# A nanobody against a PqqD family peptide chaperone

The target is an HPr-rel-A system PqqD family peptide chaperone from Sphaerotilaceae: MIHWRLGGLTSLHWQHFDGDWVIYDDGSGQTLAADPVIAGALMALESGCSTLADIEAQVRRDLQIDADGDLNERLADGLAFLSQIGLIEAGAE

The starting binder is a nanobody of 123 residues: QVQLVESGGGLAQAGGSLRLSCAASGRTSSVKTYAWFRQPPGKEREFVAAGFFSYGLLYYADSVKGRFTISRDNAKNTVYLQMNSLKPEDTAVYYCAAALRKFALKPEEFDYWGQGTQVTVSS

Modelled complex:
């Protein structure tokens, strides 16, 4: 079980527009745009969620998603990408 | 297979805008990553922007943040690069690329490439 956390130097700045988010990381200088699902995953991490299951549960509550059968896979893939670019990291737990 | 054809390049003044188009055809349902790369005169090809559209993610090189936007029109199978606030250093041949793997970012991870379109930004 992977316990995700924001990278040690990650400092996110958020700008909402047109239903999506633009996210700038002050620590690395990286910029991404994310729909509400991936943005919600990052917000869940900021709030203390660490596992895919907890992140998914938080995203479902925040966005009122009950029936999206692909949400787990979308979140798992998104978290892996965020780790690939260094915004989040896997902890040893 | 997937074919990519870029268009919309040309001459722009500094501070101006251009919109590049990349028409994708063939087995496009297999594509997981679309990206724009550019090759400035005398330099190596460099990453500009990636669209992971099925995953709701867009990712940008630091040099273009806040100025360029990657997007897709699913109905037309066309990927765009909207380039605003152009600078002379944006002068390059711009390439559209597609990858069958998720979250491709390095040139060697892309399976299909367009022939490129020239963008020239004068001062």
């Amino acid at each position: 079980m992977i316990h995700w956390r924001l990278g040690g130097l990650t400092s996110l700045h958020w700008q909402h527009f047109d239903g999506d988010w633009v996210i700038y990381d002050d620590g690395s200088g990286q910029t991404l745009a994310a729909d509400p699902v991936i943005a919600g995953a990052l917000m869940a991490l900021e709030s203390g969620c660490s596992t895919l299951a907890d992140i998914e549960a938080q995203v479902r509550r925040d966005l009122q998603i009950d029936a999206d059968g692909d949400l787990n896979e979308r979140l798992a893939d998104g978290l892996a990408f965020l780790s690939q670019i260094g915004l989040i990291e896997a902890g040893a737990e | 297979q997937v074919q990519l054809v870029e268009s919309g390049g040309g001459l722009a003044q500094a501070g101006g805008s251009l919109r590049l188009s990349c028409a994708a055809s063939g087995r496009t349902s297999s594509v997981k990553t679309y990206a724009w790369f550019r090759q400035p005169p005398g330099k190596e090809r460099e990453f500009v922007a990636a669209g992971f559209f099925s995953y709701g993610l867009l990712y940008y090189a630091d040099s273009v943040k806040g100025r360029f936007t990657i997007s897709r029109d699913n109905a037309k199978n066309t990927v765009y690069l909207q380039m605003n606030s152009l600078k002379p250093e944006d002068t390059a041949v711009y390439y559209c690329a597609a990858a069958l793997r998720k979250f491709a970012l390095k040139p060697e991870e892309f399976d299909y490439w367009g022939q490129g379109t020239q963008v020239t930004v004068s001062s």

The site combines a strand edge, around target T31 and A33, with a helical face bearing R74, D77, F81, Q84 and I85. Binder G56, L58 and Y60 form backbone hydrogen bonds with target D35, A33 and T31, while CDR2 and CDR3 side chains meet the helices. Numbering is sequential along each chain and follows no antibody scheme.

All structures and binding effects here are computed predictions, with no experimental measurement behind them. Each mutant is made from, and compared with, the template, meaning the best design so far.

## L58->A

The L58->A mutant comes out ahead in the prediction and becomes the template. This CDR2 position keeps its backbone hydrogen bond to target A33 but loses its side-chain contact there, and binder L57 loses contact with target F81. These losses do not explain the gain, though they suggest that the leucine side chain at 58 is dispensable.

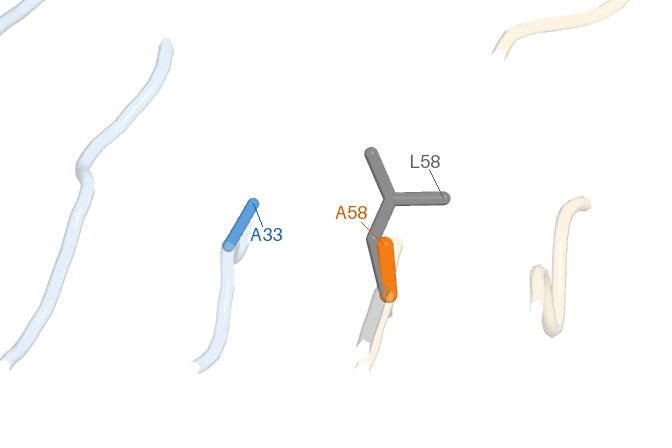
L58->A beside target A33, with the old side chain gray, the new one orange and target residues blue. Each close-up shows one of several predicted models, with close polar atoms joined by dashes; the text follows the consensus of the predictions, so the two can differ.

## F52->Y and L105->W

Together, F52->Y and L105->W come out behind in the prediction. Tyrosine in CDR2 rests against target F81 as phenylalanine does, and tryptophan in CDR3, like leucine, only grazes target F81, Q84 and I85. The added bulk brings no new contact, and neither mutation can be singled out as the cause.

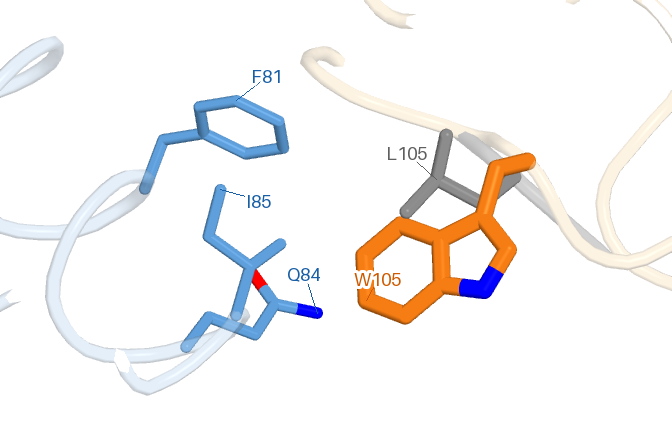
L105->W with target F81, Q84 and I85.

## F52->W

F52->W falls far behind in the prediction. The template's phenylalanine lies against target F81, whereas the mutant cannot be placed reliably on the target. The larger indole may not fit the space beside that ring.

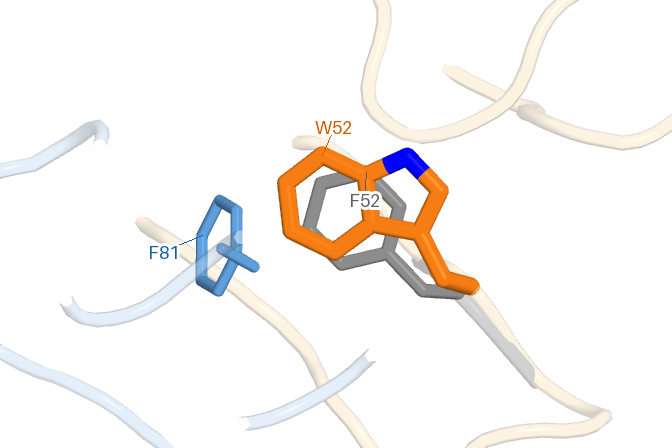
F52->W next to target F81.

## L57->P and A58->G

The prediction puts L57->P with A58->G far behind, with no dependable binding geometry. In the template, binder L57 contacts target A34 and I38, and binder A58 pairs with target A33. Proline removes a backbone NH and glycine adds flexibility, so either could upset this stretch of CDR2.

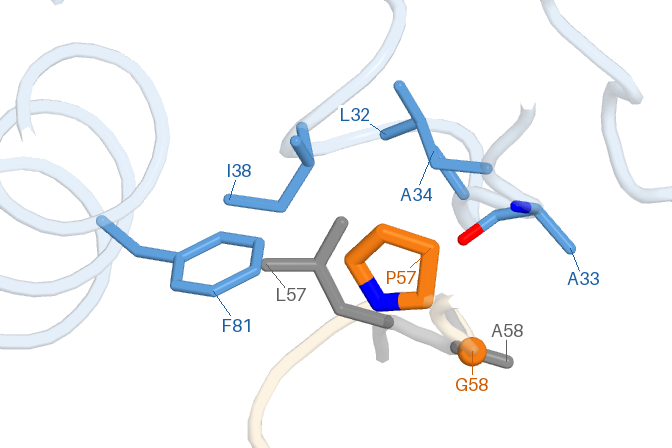
L57->P and A58->G laid onto the template's pose, with target L32, A33, A34, I38 and F81.

## Y59->F and K102->Y

Combining Y59->F with K102->Y leaves the mutant far behind in the prediction, its position uncertain. Binder Y59 hydrogen-bonds to target Q30 and lies against Q30, F81 and I85, while binder K102 in CDR3 forms a salt bridge with target D77. The mutations remove a hydroxyl and a positive charge, and either loss could matter.

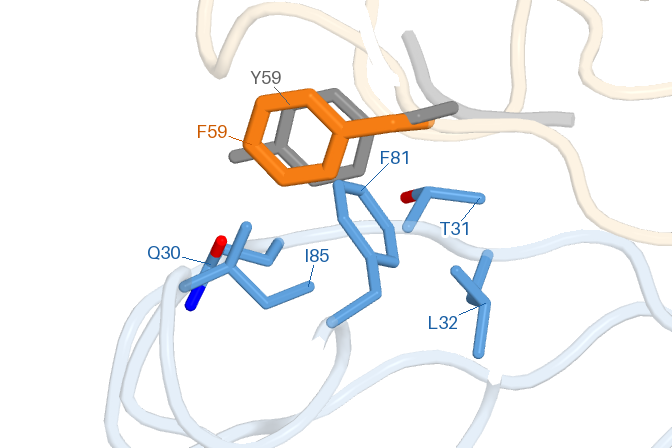
Y59->F among target Q30, T31, L32, F81 and I85.

## L57->Y

L57->Y comes out far behind in the prediction. Leucine nestles against target A34 and I38, but with tyrosine no credible complex emerges. A long, rigid ring is probably a poor match for this nonpolar recess.

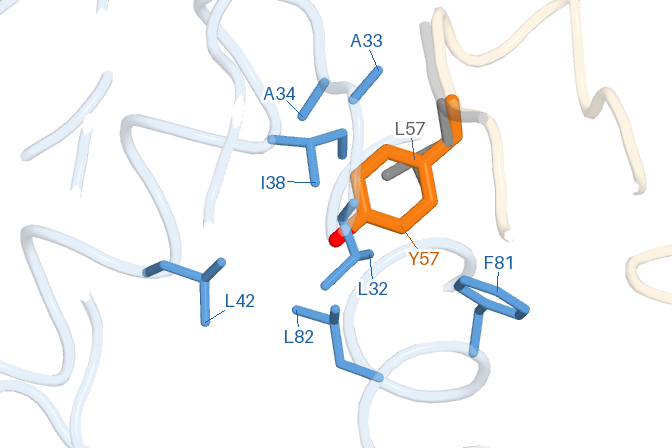
L57->Y with target L32, A33, A34, I38, L42, F81 and L82.

## L57->Q

With L57->Q, the mutant lands far behind in the prediction and has no settled placement. Glutamine is close to leucine in size but would bring a polar amide up to target A34 and I38. The position therefore seems to depend on hydrophobic character as well as fit.

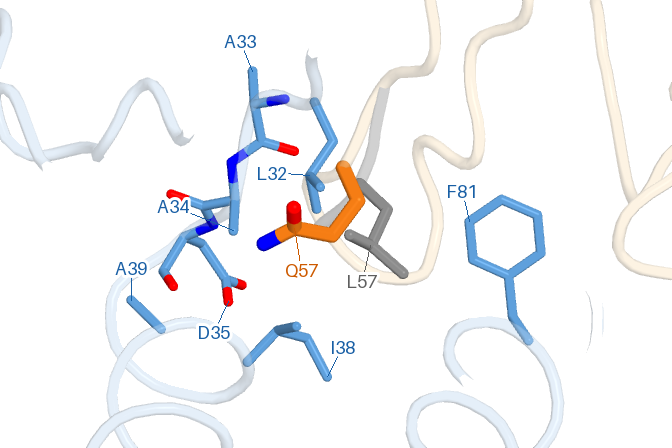
L57->Q superimposed on the template's pose, near target L32, A33, A34, D35, I38 and F81.

## S54->Q and F103->I

S54->Q and F103->I together finish far behind in the prediction, without a trustworthy pose. Binder S54 in CDR2 only brushes target R74, whereas binder F103 in CDR3 lies against target D77 and F81. Replacing that flat ring with a branched chain is a plausible cost, but the longer glutamine could also interfere.

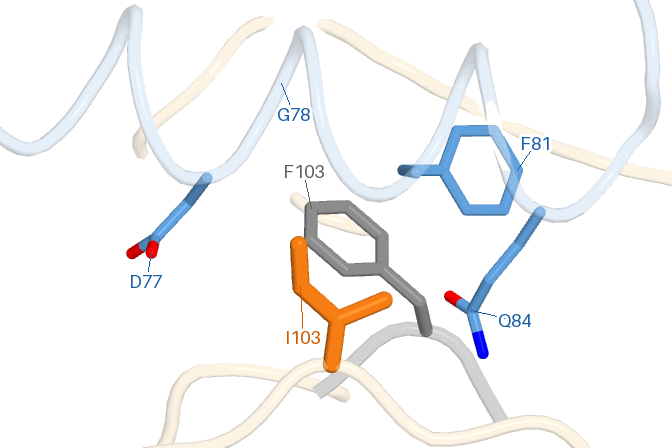
F103->I with target D77, G78, F81 and Q84.

## F52->N and F103->Y

Far behind in the prediction comes the pair F52->N and F103->Y, for which the complex is poorly defined. Both original phenylalanines contact target F81. Asparagine removes one ring and tyrosine adds a hydroxyl to the other, so either may spoil the nonpolar surroundings of F81.

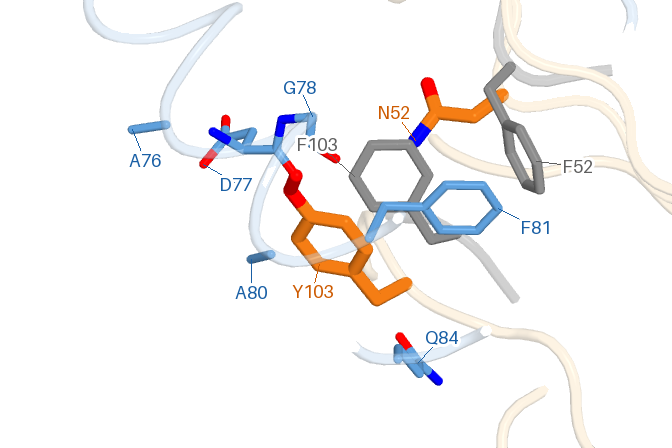
F103->Y and F52->N around target D77, G78, F81 and Q84.

## L57->H

L57->H trails far behind in the prediction and yields no reliable docking. A polar imidazole replaces the leucine that meets target A34 and I38. Taken with tyrosine and glutamine, this suggests a preference for an aliphatic side chain of leucine's shape.

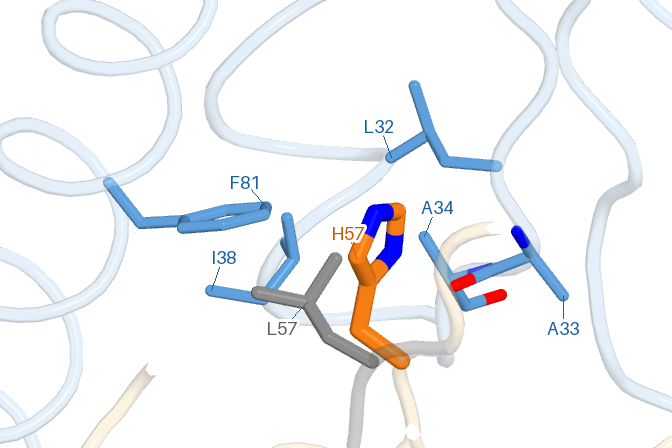
L57->H overlaid on the template's pose, with target L32, A33, A34, I38 and F81.

## F52->V

The F52->V mutant ends up far behind in the prediction, with its orientation unresolved. Valine is hydrophobic but may be too short to reach target F81 as phenylalanine does. Since tryptophan also fares badly, the position appears sensitive to size in both directions.

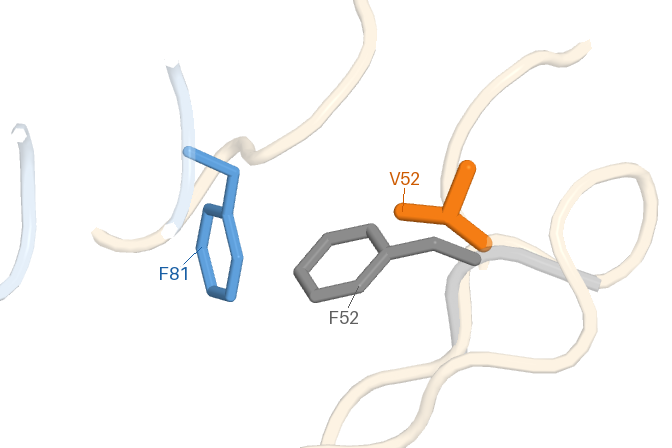
F52->V laid onto the template's pose beside target F81.

## Y55->L and G56->T

Y55->L with G56->T comes out far behind in the prediction, and no convincing pose is found. In the template's CDR2, Y55 leans on target D77 and G56 makes a backbone hydrogen bond with target D35. Glycine permits backbone angles that threonine resists, which could account for the result, although the tyrosine is lost too.

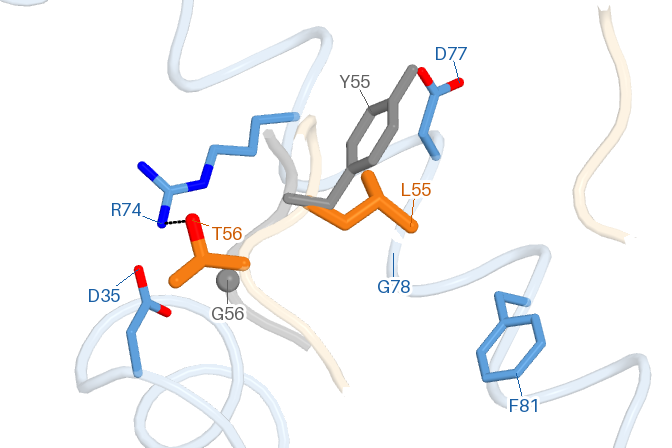
Y55->L and G56->T with target D35, R74, D77, G78 and F81.

## Y55->F and G56->E

The prediction places Y55->F with G56->E far behind, again without a reliable arrangement. Phenylalanine keeps the ring that meets target D77, while glutamate replaces the glycine and brings negative charge near target D35. Both mutants lacking binder G56 fare badly, which points to the glycine without isolating it.

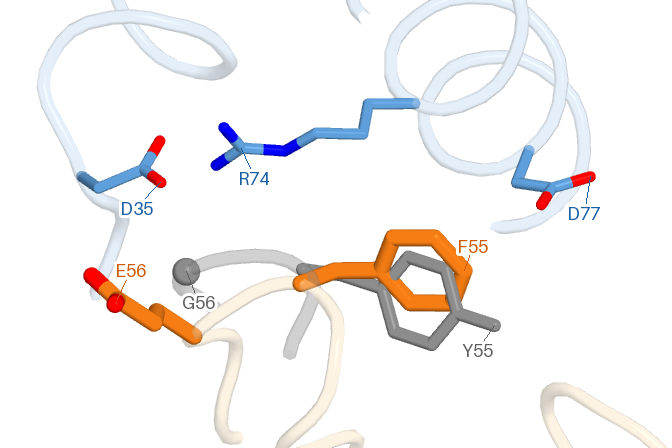
Y55->F and G56->E near target D35, R74 and D77.

## A58->R and L105->Y

A58->R with L105->Y comes out about level in the prediction, so the template stays. Arginine keeps the backbone bond to target A33, adds side-chain contact with it and forms a salt bridge with target D20. Tyrosine settles against target F81 and I85, which leucine only skims, and binder Y55 gains a hydrogen bond to target D77. These additions bring no net benefit, perhaps because ordering and desolvating the side chains offsets them.

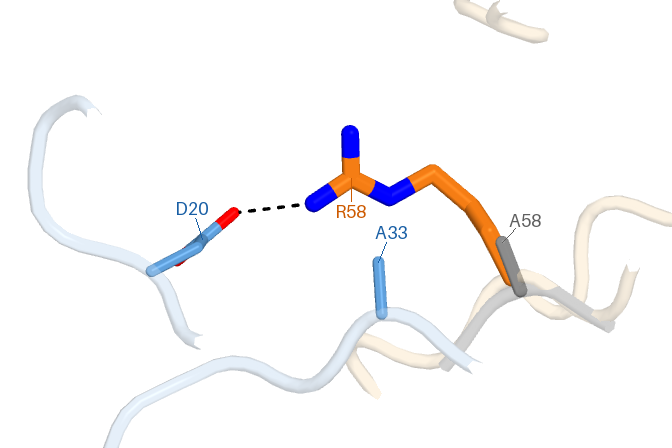
A58->R with target D20 and A33.

## Y55->D and K106->R

Y55->D with K106->R comes out far ahead in the prediction and becomes the new template. Position 55 trades its ring contact with target D77 for a backbone-mediated hydrogen bond to target R74, although the aspartate lies near the like charge of D77. Binder K102 loses its close packing with D77 but keeps the salt bridge.

Neither lysine nor arginine at CDR3 position 106 makes a lasting target contact. The new bond to R74 offers the more visible explanation, but an indirect effect of R106 cannot be excluded.

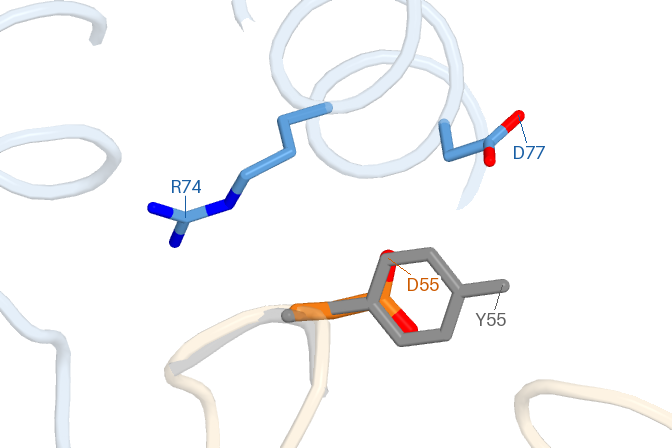
Y55->D beside target R74 and D77.

## D55->Q

D55->Q slips behind in the prediction. Glutamine keeps the backbone-mediated bond to target R74 and removes the like-charge pairing with D77. Elsewhere, binder K102 gains a salt bridge with target E73, and binder F103 loses its backbone hydrogen bond to target Q84. Aspartate thus seems to offer more than the shared bond, possibly through its shorter reach or its attraction to R74.

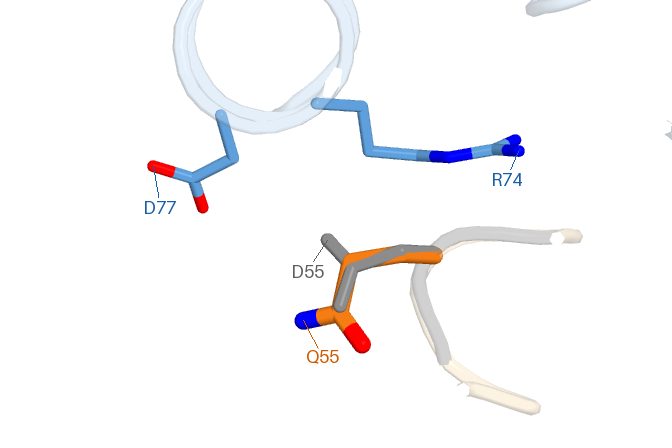
D55->Q with target R74 and D77.

## A58->S

A58->S draws about level in the prediction, and alanine is retained. Serine makes the same backbone hydrogen bond to target A33, and its hydroxyl finds no target partner. This fits a position that contributes mainly through its backbone.

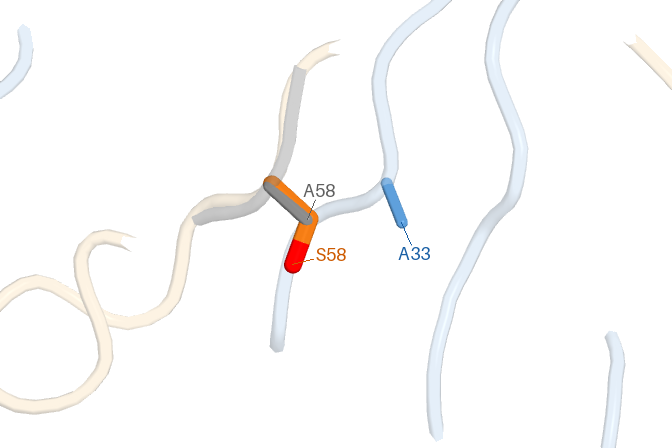
A58->S next to target A33.

## F103->M

F103->M comes out behind in the prediction. Methionine still contacts target D77 and F81, but the backbone hydrogen bond to Q84 disappears. Binder K32 replaces binder K102 as the salt-bridge partner of target D77, and binder L105 moves against target F81. The rigid phenyl ring may hold CDR3 in a better arrangement than a flexible chain can.

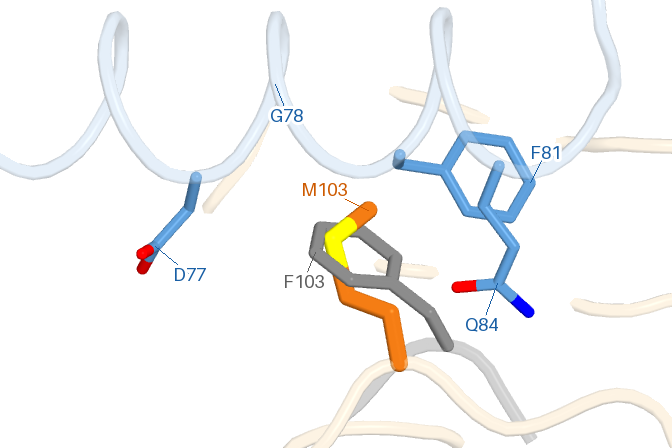
F103->M among target D77, G78, F81 and Q84.

## What the target wants from a binder

The best design carries L58->A, Y55->D and K106->R. It comes out far ahead of the start in the prediction, with a confidently modelled interface: QVQLVESGGGLAQAGGSLRLSCAASGRTSSVKTYAWFRQPPGKEREFVAAGFFSDGLAYYADSVKGRFTISRDNAKNTVYLQMNSLKPEDTAVYYCAAALRKFALRPEEFDYWGQGTQVTVSS

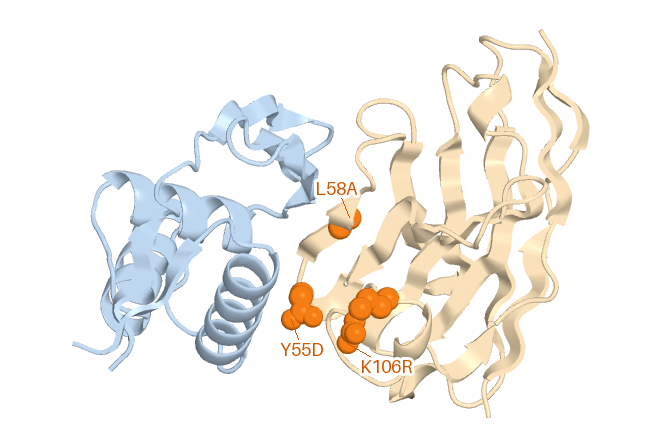
The whole final complex, with the target pale blue, the binder pale orange and side chains that differ from the start as orange spheres.

The predictions favor a binder whose backbone pairs with target D35, A33 and T31 through positions 56, 58 and 60. Alanine or serine suffices at 58, and glycine is the safest choice at 56, though it is never replaced alone.

Beside that pairing, they favor a closely fitted hydrophobic cluster around target F81, made of binder F52, L57, Y59 and F103. Leucine at 57 also covers target A34 and I38, and phenylalanine is preferred at both 52 and 103.

At the polar rim, the favored design has D55 by target R74, accompanied by R106, whose own contribution is unknown. It also keeps the Y59 hydrogen bond to target Q30 and the K102 salt bridge to target D77, two features tested only together.

The predictions argue against polar or aromatic replacements at 57, a larger or smaller side chain at 52, and methionine at 103. They give no reason to add bulk at 58 or 105 merely to make more contacts.